The target was a plasmid stabilization system protein from Planctomycetia.

Target sequence: MGLQLRILPRAEHDAQAINDYLYQRTAEGAQRWWLAFEAAVALAAELPQACGLAPEGEATPFEVRQFLFKTRRGRTYRGLFVTVGDELRVLRVRGPGQPPLSEDELA

Starting antibody Fv, with heavy chain (HC) and light chain (LC) each numbered sequentially: VH: QVQLKESGPGLVQPSQTLSLTCTVSGFSLTVSSVNWVRQATGRGLEWMGGVLYDGEIDYNSALKSRLTITRDTSKSQVFLKMHSLQSEDTATYYCARPVHILRPYRWVLGAWGQGTTVTVSS VL: DIQMTQSPASLSASLGETVTIECRASEDIDGKLAWYQQKPGKSPQLLIYNADTLNTGVPSRFSGSGSGTQYSLKINSLQSEDVASYFCQHSYSSPPTFGGGTKLELK

A model of the two together, with the target as the first chain:
């Protein structure tokens, strides 16, 4: 039974920034990223427990999970989320190789 | 592949209620919004309303008093009902989804159905 | 509601010409401007959003520009498949509204 997706403003900004960067290189790469992001977040909302714990959760009083997705071989993006009641709330979206966020950066 | 398809009656009489269905595939209604837009023959486009991925519904205030938008996410369908039809409601009706799933793009319509023509005539 | 005024209402041009279509918003829309192409008997198709961002698959001979209340769509090197009606649309506030359209024909 899937959760109701909610993409929070910081995650929207993160996704937009990543895609703007990719668009400067090619429109096709930016489109592949949008498609991969949509598929990954939909799957996370359907099966949140299949998503692993995010390292950011060790710095917070609440459980933070992550969904992973790729747009090409070897380059992994992360969506950080929490579950609250029947909602899956995407807090942040991280590019490849970015370090774990602090609690302030999750809120 | 993202696809949307409108279905419903082609001919209705004045004062009747219009009921249209948008059937979608290639994406989930739980992650993307769907909008209704109509176009009278030889005229501009009019946004009627839409349902966001979280179920929030937004209506064009000009139509709100006679318009109901609902969805069934398990059937991948969005419904439009419009009461008290008049001849000026004759149009092609489209459903469309945003180019991206984020809220700032909710009215930037990237994929459209083929449209269904509705004639309101006595 | 924000009113969108397009000009010209119709135009004729020869293959290879550059054409420009104008769109004016009744108030500042902060670059939240999309352009659609509609070929006879077909649904509208998104060309450009956020004033100057090309949608995937749109030929590079299309470009958009503008800010505030004034926006333009430019078609370089007109092709026969560009015969269509063109609509601008703001996505700044509810309700989003469309311009009245510009019908482009070949000479």
């Amino acid at each position: 039974m899937g959760l109701q997706l909610r993409i929070l403003p910081r995650a929207e900004h993160d996704a937009q920034a990543i895609n703007d960067y990719l668009y400067q290189r090619t429109a096709e790469g930016a489109q592949r990223w949008w498609l991969a992001f949509e598929a990954a977040v939909a799957l996370a909302a359907e099966l949140p427990q299949a998503c692993g714990l995010a390292p950011e959760g060790e710095a917070t009083p609440f459980e933070v999970r992550q969904f992973l997705f790729k747009t090409r071989r070897g380059r992994t993006y992360r969506g950080l989320f929490v579950t609250v009641g029947d909602e899956l709330r995407v807090l942040r979206v991280r590019g490849p190789g970015q370090p774990p966020l602090s609690e302030d950066e999750l809120a | 592949q993202v696809q949307l398809k409108e279905s419903g009656p082609g001919l209705v009489q004045p004062s009747q209620t219009l009921s249209l269905t948008c059937t979608v595939s290639g994406f989930s209604l739980t992650v993307s919004s769907v909008n209704w837009v109509r176009q009278a023959t030889g005229r501009g486009l009019e946004w009627m309303g839409g349902v966001l991925y979280d179920g929030e519904i937004d209506y064009n205030s000009a139509l709100k008093s006679r318009l109901t938008i609902t969805r069934d996410t398990s059937k991948s369908q969005v419904f439009l009902k419009m009461h008290s039809l008049q001849s000026e409601d004759t149009a092609t009706y489209y459903c469309a989804r945003p180019v991206h799933i984020l809220r700032p793009y909710r009215w930037v319509l990237g994929a459209w159905g083929q449209g269904t023509t509705v004639t309101v005539s006595s | 509601d924000i009113q969108m005024t397009q000009s010209p209402a119709s135009l004729s041009a020869s293959l290879g010409e550059t054409v420009t279509i104008e769109c004016r918003a009744s108030e500042d829309i902060d670059g939240k401007l999309a352009w659609y192409q509609q070929k006879p008997g077909k649904s509208p198709q998104l060309l450009i959003y956020n004033a100057d961002t090309l949608n995937t698959g749109v030929p590079s001979r299309f470009s958009g520009s503008g800010s505030g209340t004034q926006y333009s769509l430019k078609i370089n090197s007109l092709q026969s498949e560009d015969v269509a009606s063109y609509f601008c649309q703001h996505s700044y506030s509810s309700p989003p509204t469309f311009g009245g359209g510009t019908k482009l024909e070949l000479k």

All structures and binding outcomes here were computed, and none was measured.

The first trial, HC Y53R + R97G + R103P, seemed to hurt predicted binding badly. In the starting design, HC Y53 in CDR-H2 had rested on target L5 and R6 and hydrogen-bonded with Q4 and I7. In CDR-H3, HC R97 had formed a salt bridge with target E38, and the backbone of HC R103 had bonded to target E12. Proline lacks an amide hydrogen and glycine cannot form a salt bridge, but the variant could not be placed reliably, and no single culprit emerged. The starting design remained the current lead.

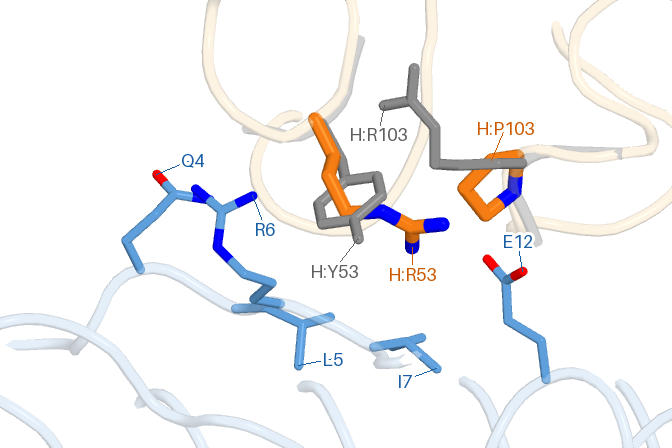
HC Y53R and R103P laid onto the earlier pose near target Q4, R6, I7 and E12, with old side chains gray, new ones orange and target residues blue. These views use one predicted model apiece and draw its polar contacts as dashes; the text goes by what most predictions agree on, which may be fewer bonds.

HC L102N on its own sharply decreased predicted affinity. The CDR-H3 leucine had nestled against target I7, E12 and W34, and with asparagine there was no trustworthy binding mode. The two side chains are similar in size, so the likely problem was putting a polar amide on a largely greasy patch.

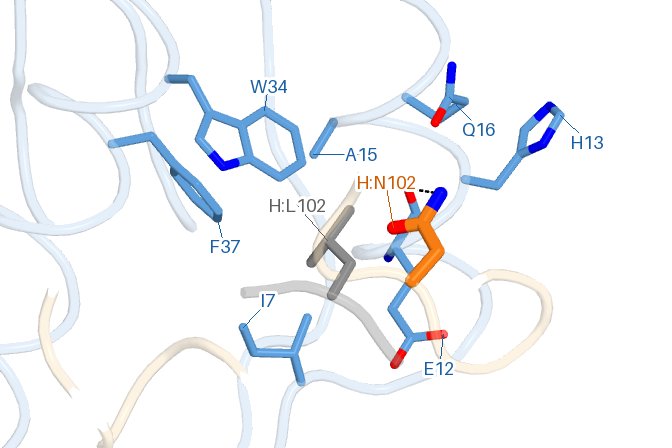
HC L102N with target I7, E12, A15, W34 and F37.

The HC T30V + R97S + LC T53Y variant showed essentially unchanged binding in the model, and was not kept. HC V30 only grazed target Q4 and L5, as threonine had, and LC Y53 took over the threonine's contact with target Y23. HC S97 gave up the salt bridge to target E38, while HC Y53 lost its packing on target R6. The salt bridge thus looked dispensable, although another substitution could have masked its loss.

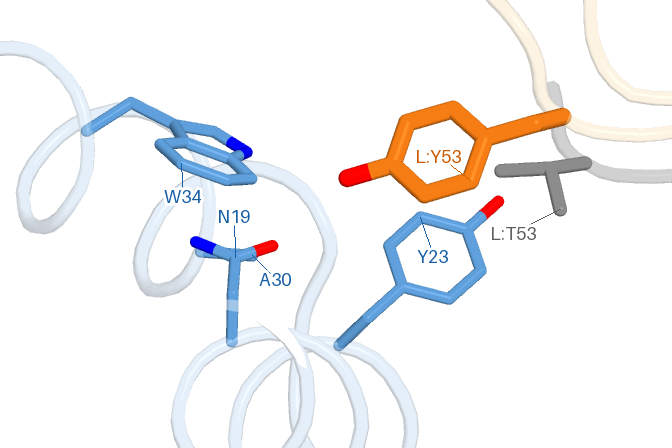
LC T53Y with target N19, Y23, A30 and W34.

HC V31T + D54N + L102K + Y105A was predicted to be strongly affinity-lowering, and yielded no dependable complex. HC V31 in CDR-H1 had touched target L5 and A42, HC D54 had paired with target R6, and HC Y105 had lain against target Q16 and W34, hydrogen-bonding to the former. Lysine in place of HC L102 was an obvious suspect, though losing a salt bridge and an aromatic ring may also have contributed.

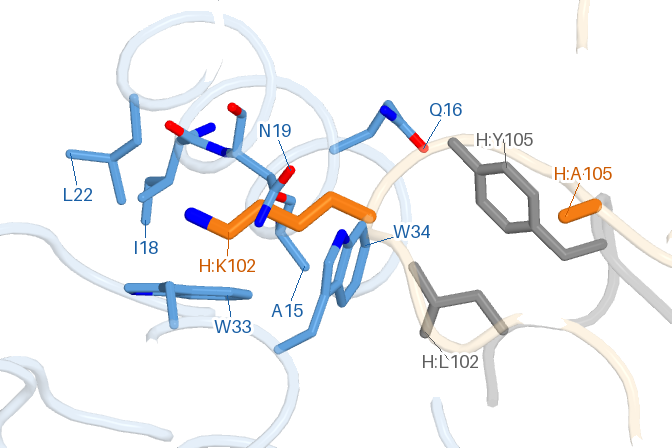
HC L102K and Y105A laid onto the earlier pose near target A15, Q16, N19 and W34.

HC I101K, compared with the current lead, was computed to be much weaker. The isoleucine had sat against target I7, F37 and E38. Lysine might seem a natural partner for that glutamate, yet the model found no convincing arrangement. Burying a charge beside I7 and F37 probably cost more than any salt bridge could repay.

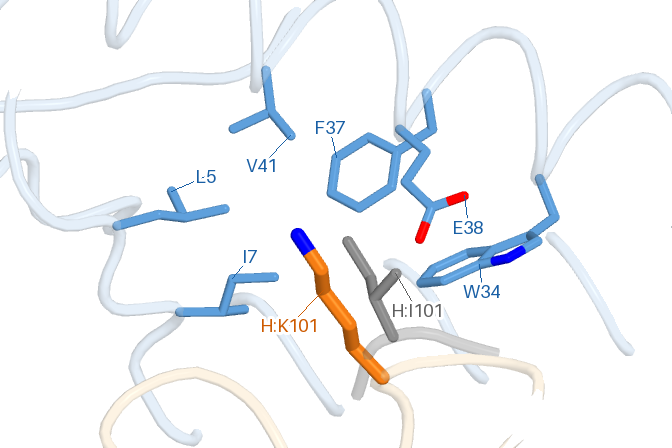
HC I101K with target I7, F37, E38 and V41.

With HC R97L + H100S + L102G + LC T53Y, expected affinity fell steeply and the pose became uncertain. HC H100 had both packed against and hydrogen-bonded to target W34, which HC L102 also covered. Shrinking both plausibly stripped that tryptophan of much of its contact. LC T53Y and loss of the HC R97 salt bridge had been tolerated together earlier, making them less likely causes.

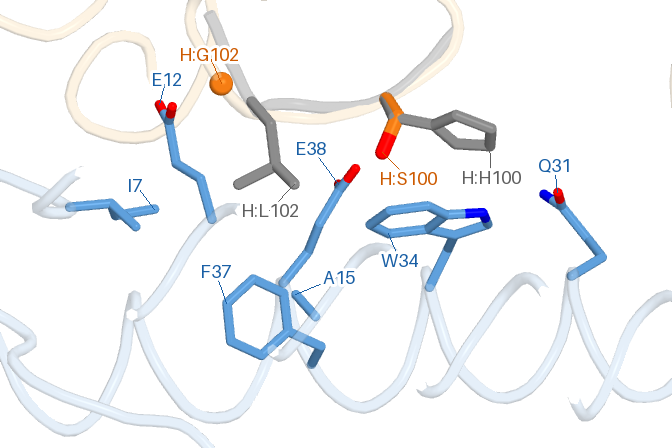
HC L102G and H100S laid onto the earlier pose near target I7, E12, W34 and F37.

HC V31T + H100Y + R103L appeared very damaging to modelled binding, leaving no clear pose to inspect. Threonine put a hydroxyl where valine had met target L5 and A42, and tyrosine may have been too long to reproduce histidine's bond to target W34. HC R103 had bonded to target E12 through its backbone, which leucine could in principle also do. These effects could not be separated.

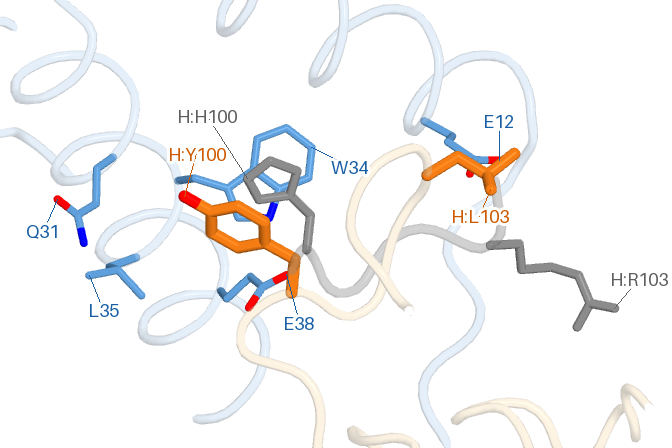
HC H100Y and R103L with target E12, Q31, W34 and E38.

The single substitution HC I101W decreased predicted affinity. Tryptophan kept the contact with target I7 but traded F37 and E38 for W34, and the whole pose shifted. HC V31 picked up target V41, but HC L102 came away from target I7, and the backbone bonds from HC Y53 to target Q4 and HC R103 to target E12 disappeared. The ring was apparently too bulky, so hydrophobicity alone was not enough here.

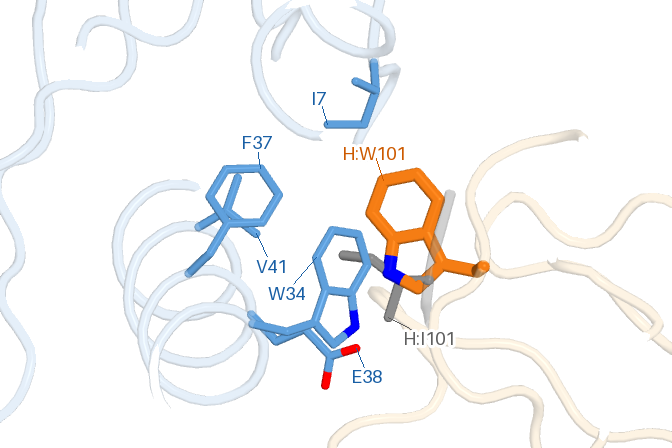
HC I101W with target I7, W34, F37 and V41.

The HC Y105H variant showed poorer binding in the prediction. Tyrosine had spanned target Q16 and W34 and hydrogen-bonded to Q16, whereas histidine only brushed Q16. The bond from HC R103 to target E12 also went, and packing on target R6 passed from HC Y53 to HC D54. The smaller ring probably lacked the reach to steady this part of CDR-H3.

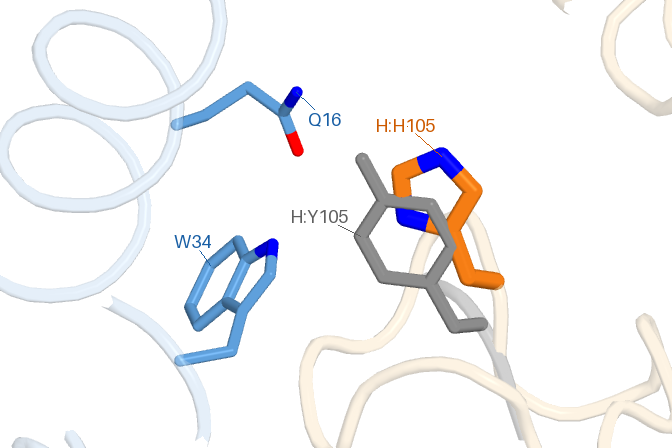
HC Y105H with target Q16 and W34.

HC R103M + Y105N + LC T53D + T56Y came out as heavily affinity-lowering in the calculation, with no settled placement on the target. Asparagine removed the HC Y105 ring, and methionine removed a positive charge near target E12. In CDR-L2, aspartate put a charge where LC T53 had leaned on target Y23, while LC T56 had hardly reached target Q31. Losing the ring fit the previous result, but could not be singled out.

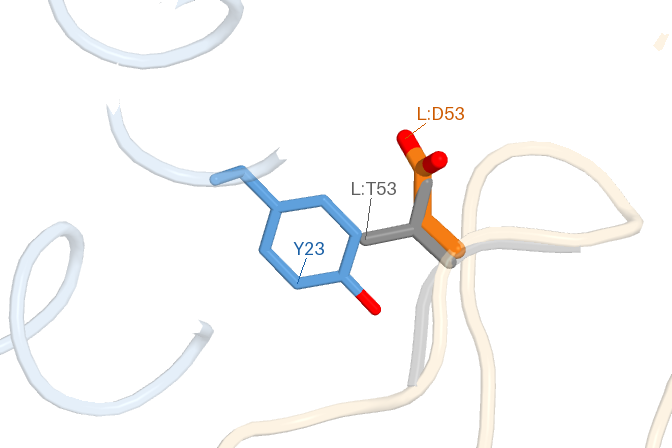
LC T53D laid onto the earlier pose beside target Y23.

HC Y53F + L102R + LC L54I, against the current lead, was predicted to be far weaker, and its pose was unreliable. Phenylalanine lacked the hydroxyl with which HC Y53 had presumably bonded to the backbone of target I7. LC L54 had only skimmed target Y23. Arginine at HC 102 offered a possible partner for target E12, but probably suited neighbouring I7 and W34 poorly.

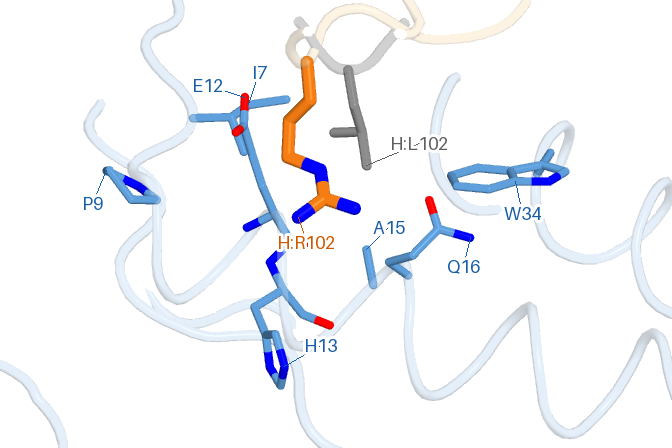
HC L102R laid onto the earlier pose near target I7, E12, Q16 and W34.

As a result of HC T30R, predicted affinity increased. Threonine in CDR-H1 had made only glancing contact with target Q4 and L5. Arginine packed on target G2, and its backbone hydrogen-bonded to target Q4. Valine had added no contact here, which suggested that a long side chain helped engage the target's N-terminal stretch. This variant became the current lead.

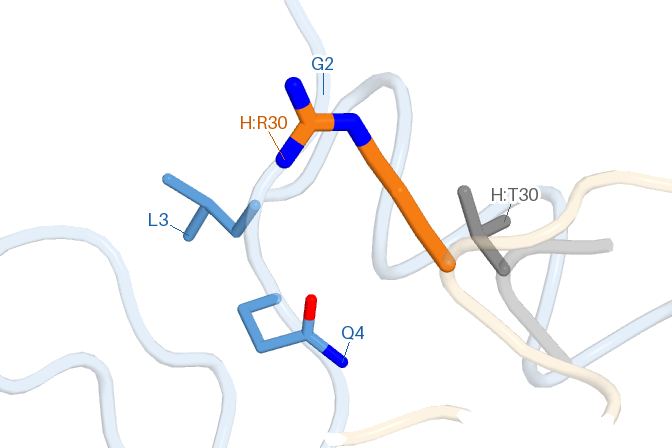
HC T30R with target G2, L3 and Q4.

HC Y53M + H100A + L102F + Y105Q seemed to hurt computed binding severely, and no credible complex formed in the model. It replaced HC H100, L102 and Y105, which all touched target W34, along with the tyrosine that had bonded to the target's strand at Q4 and I7. Phenylalanine kept HC 102 hydrophobic, but amid so much change its own fit remained unknown.

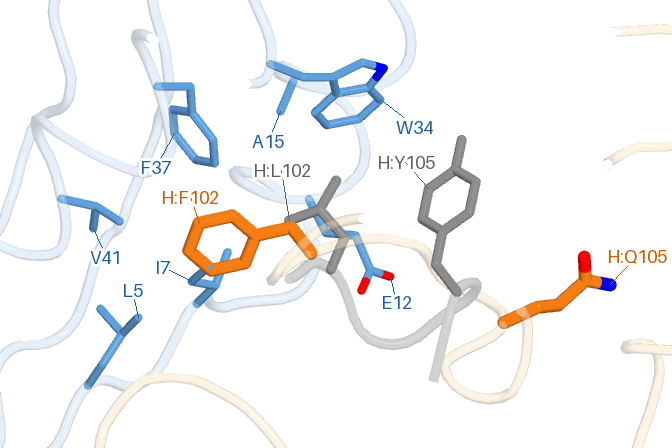
HC L102F and Y105Q laid onto the earlier pose near target I7, E12, A15 and W34.

Together, HC R30Y + Y53F + I101L + R103Q greatly decreased modelled affinity. They removed the arginine that had reached target G2 and the HC Y53 hydroxyl, reshaped the side chain against target F37 and E38, and neutralized HC 103 near target E12. With the pose unresolved, the contacts could not show which mattered.

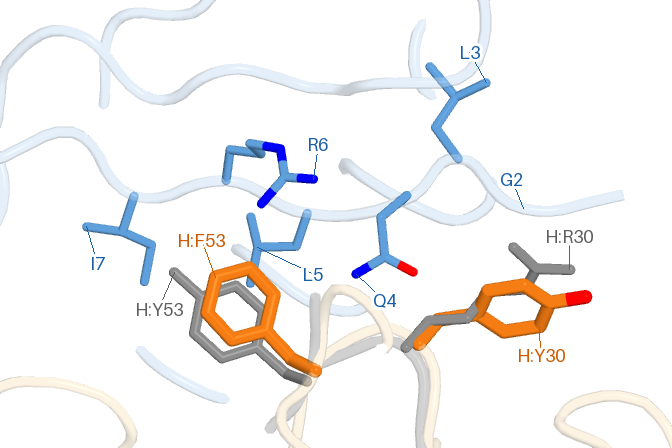
HC Y53F and R30Y laid onto the earlier pose along target G2 through I7.

The HC V31I + P104D + LC D52K variant showed better predicted binding. Isoleucine retained target L5 and A42 and extended to E38, while HC I101 gained target V41. HC D104 sat close to target E12, a like-charge pairing that would normally be unfavorable, and LC K52 stayed as marginal to target Y23 as aspartate had been. Fuller packing around HC 31 was the most plausible explanation, though it was not isolated. All three substitutions passed into the current lead.

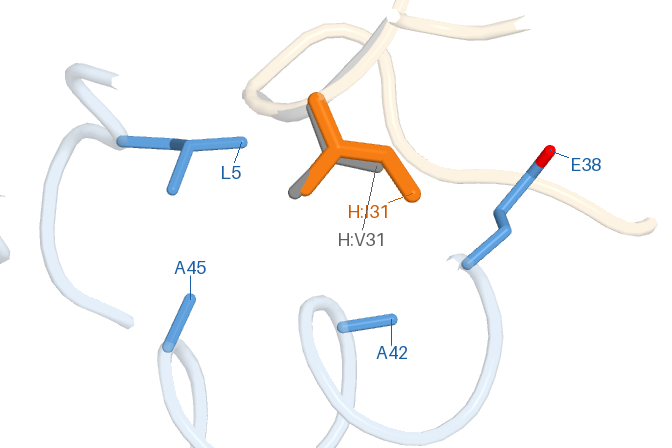
HC V31I with target L5, E38, A42 and A45.

HC R30T + I57E + I101L + Y105S was predicted to be affinity-lowering. Threonine at HC 30 gave back the gains at target G2 and Q4, and serine at HC 105 let go of target Q16 and W34. The bonds from HC R71 to target Q4 and HC H100 to target W34 were lost too. HC L101 kept target I7, F37 and E38, adding a backbone bond to E38 but dropping V41. LC L54 gained a backbone bond to target Y23, and HC 57 had no lasting contact either way. Earlier single substitutions pointed to HC 30 and 105 as the likely costs.

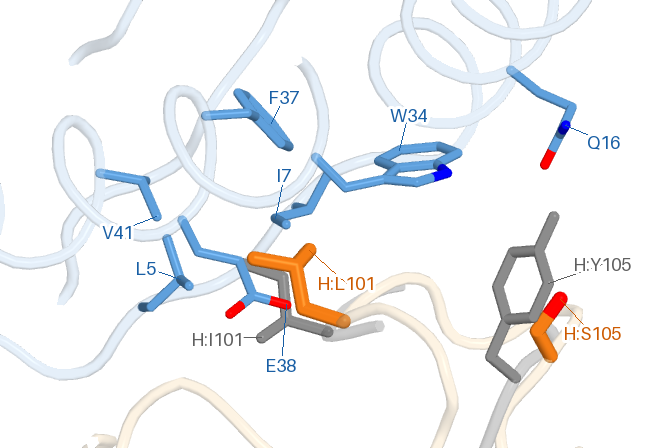
HC I101L and Y105S with target I7, Q16, W34, F37 and E38.

HC F27I + Y53Q + I101L + LC L54E, versus the current lead, was computed to be stronger. HC I27 packed on target E38, which phenylalanine had scarcely met, while HC I31 lost that contact. HC Q53 exchanged tyrosine's contacts with target Q4, R6 and I7 for a bond to the backbone of L5, against which it still packed. HC L101 moved from target I7 and F37 toward L5, keeping E38 and V41, and HC R30 added packing on target L3 and Q4.

On the light chain, the backbone of LC E54 bonded to target Y23 and Q31, and LC Y49 also bonded to Q31. The gain could not be assigned to one substitution, and HC I101L had also appeared in two weaker variants. All four were kept.

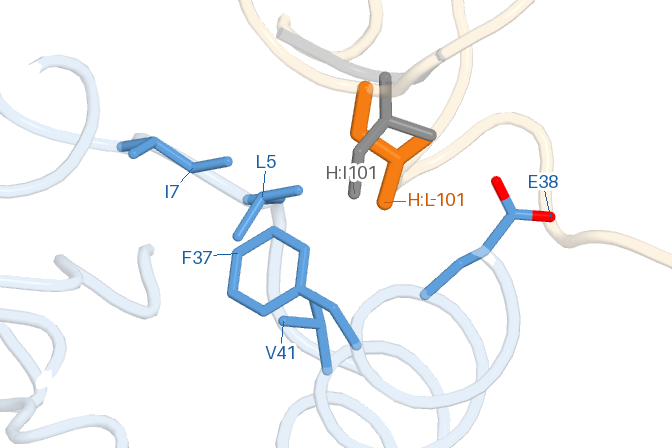
HC I101L with target L5, I7, F37, E38 and V41.

That variant was the best overall, with a confidently modelled interface and far better predicted binding than the start. It carried HC F27I + T30R + V31I + Y53Q + I101L + P104D and LC D52K + L54E.

Final sequence: VH: QVQLKESGPGLVQPSQTLSLTCTVSGISLRISSVNWVRQATGRGLEWMGGVLQDGEIDYNSALKSRLTITRDTSKSQVFLKMHSLQSEDTATYYCARPVHLLRDYRWVLGAWGQGTTVTVSS VL: DIQMTQSPASLSASLGETVTIECRASEDIDGKLAWYQQKPGKSPQLLIYNAKTENTGVPSRFSGSGSGTQYSLKINSLQSEDVASYFCQHSYSSPPTFGGGTKLELK

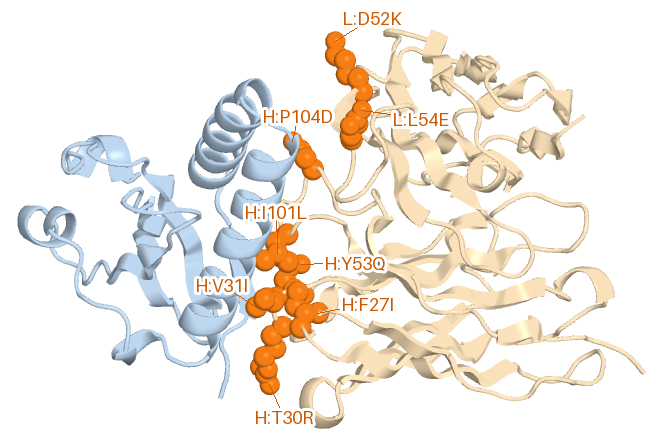
The whole final complex, with the target pale blue, the binder pale orange and side chains that differ from the start as orange spheres.

For this target, the predictions favored an aliphatic core in CDR-H3: leucine at HC 102 against target I7, E12, A15 and W34, and isoleucine or leucine at HC 101 by target E38 and V41. They favored tyrosine at HC 105 to span target Q16 and W34. Histidine at HC 100, on target W34, and arginine at HC 103, with its backbone bonded to target E12, were also retained, though neither was tested alone.

Around that core, the predictions favored arginine at HC 30 along the target's N-terminal stretch. Less certainly, they favored aliphatic side chains at HC 27 and 31, a side chain at HC 53 able to bond to the target's strand backbone, and LC hydrogen bonds to target Y23 and Q31. The HC R97 salt bridge seemed optional, and HC D104 was carried along without evidence that it helped. What the predictions disfavored most clearly was a polar side chain at HC 102, a charged or oversized one at HC 101, and a shorter one at HC 105.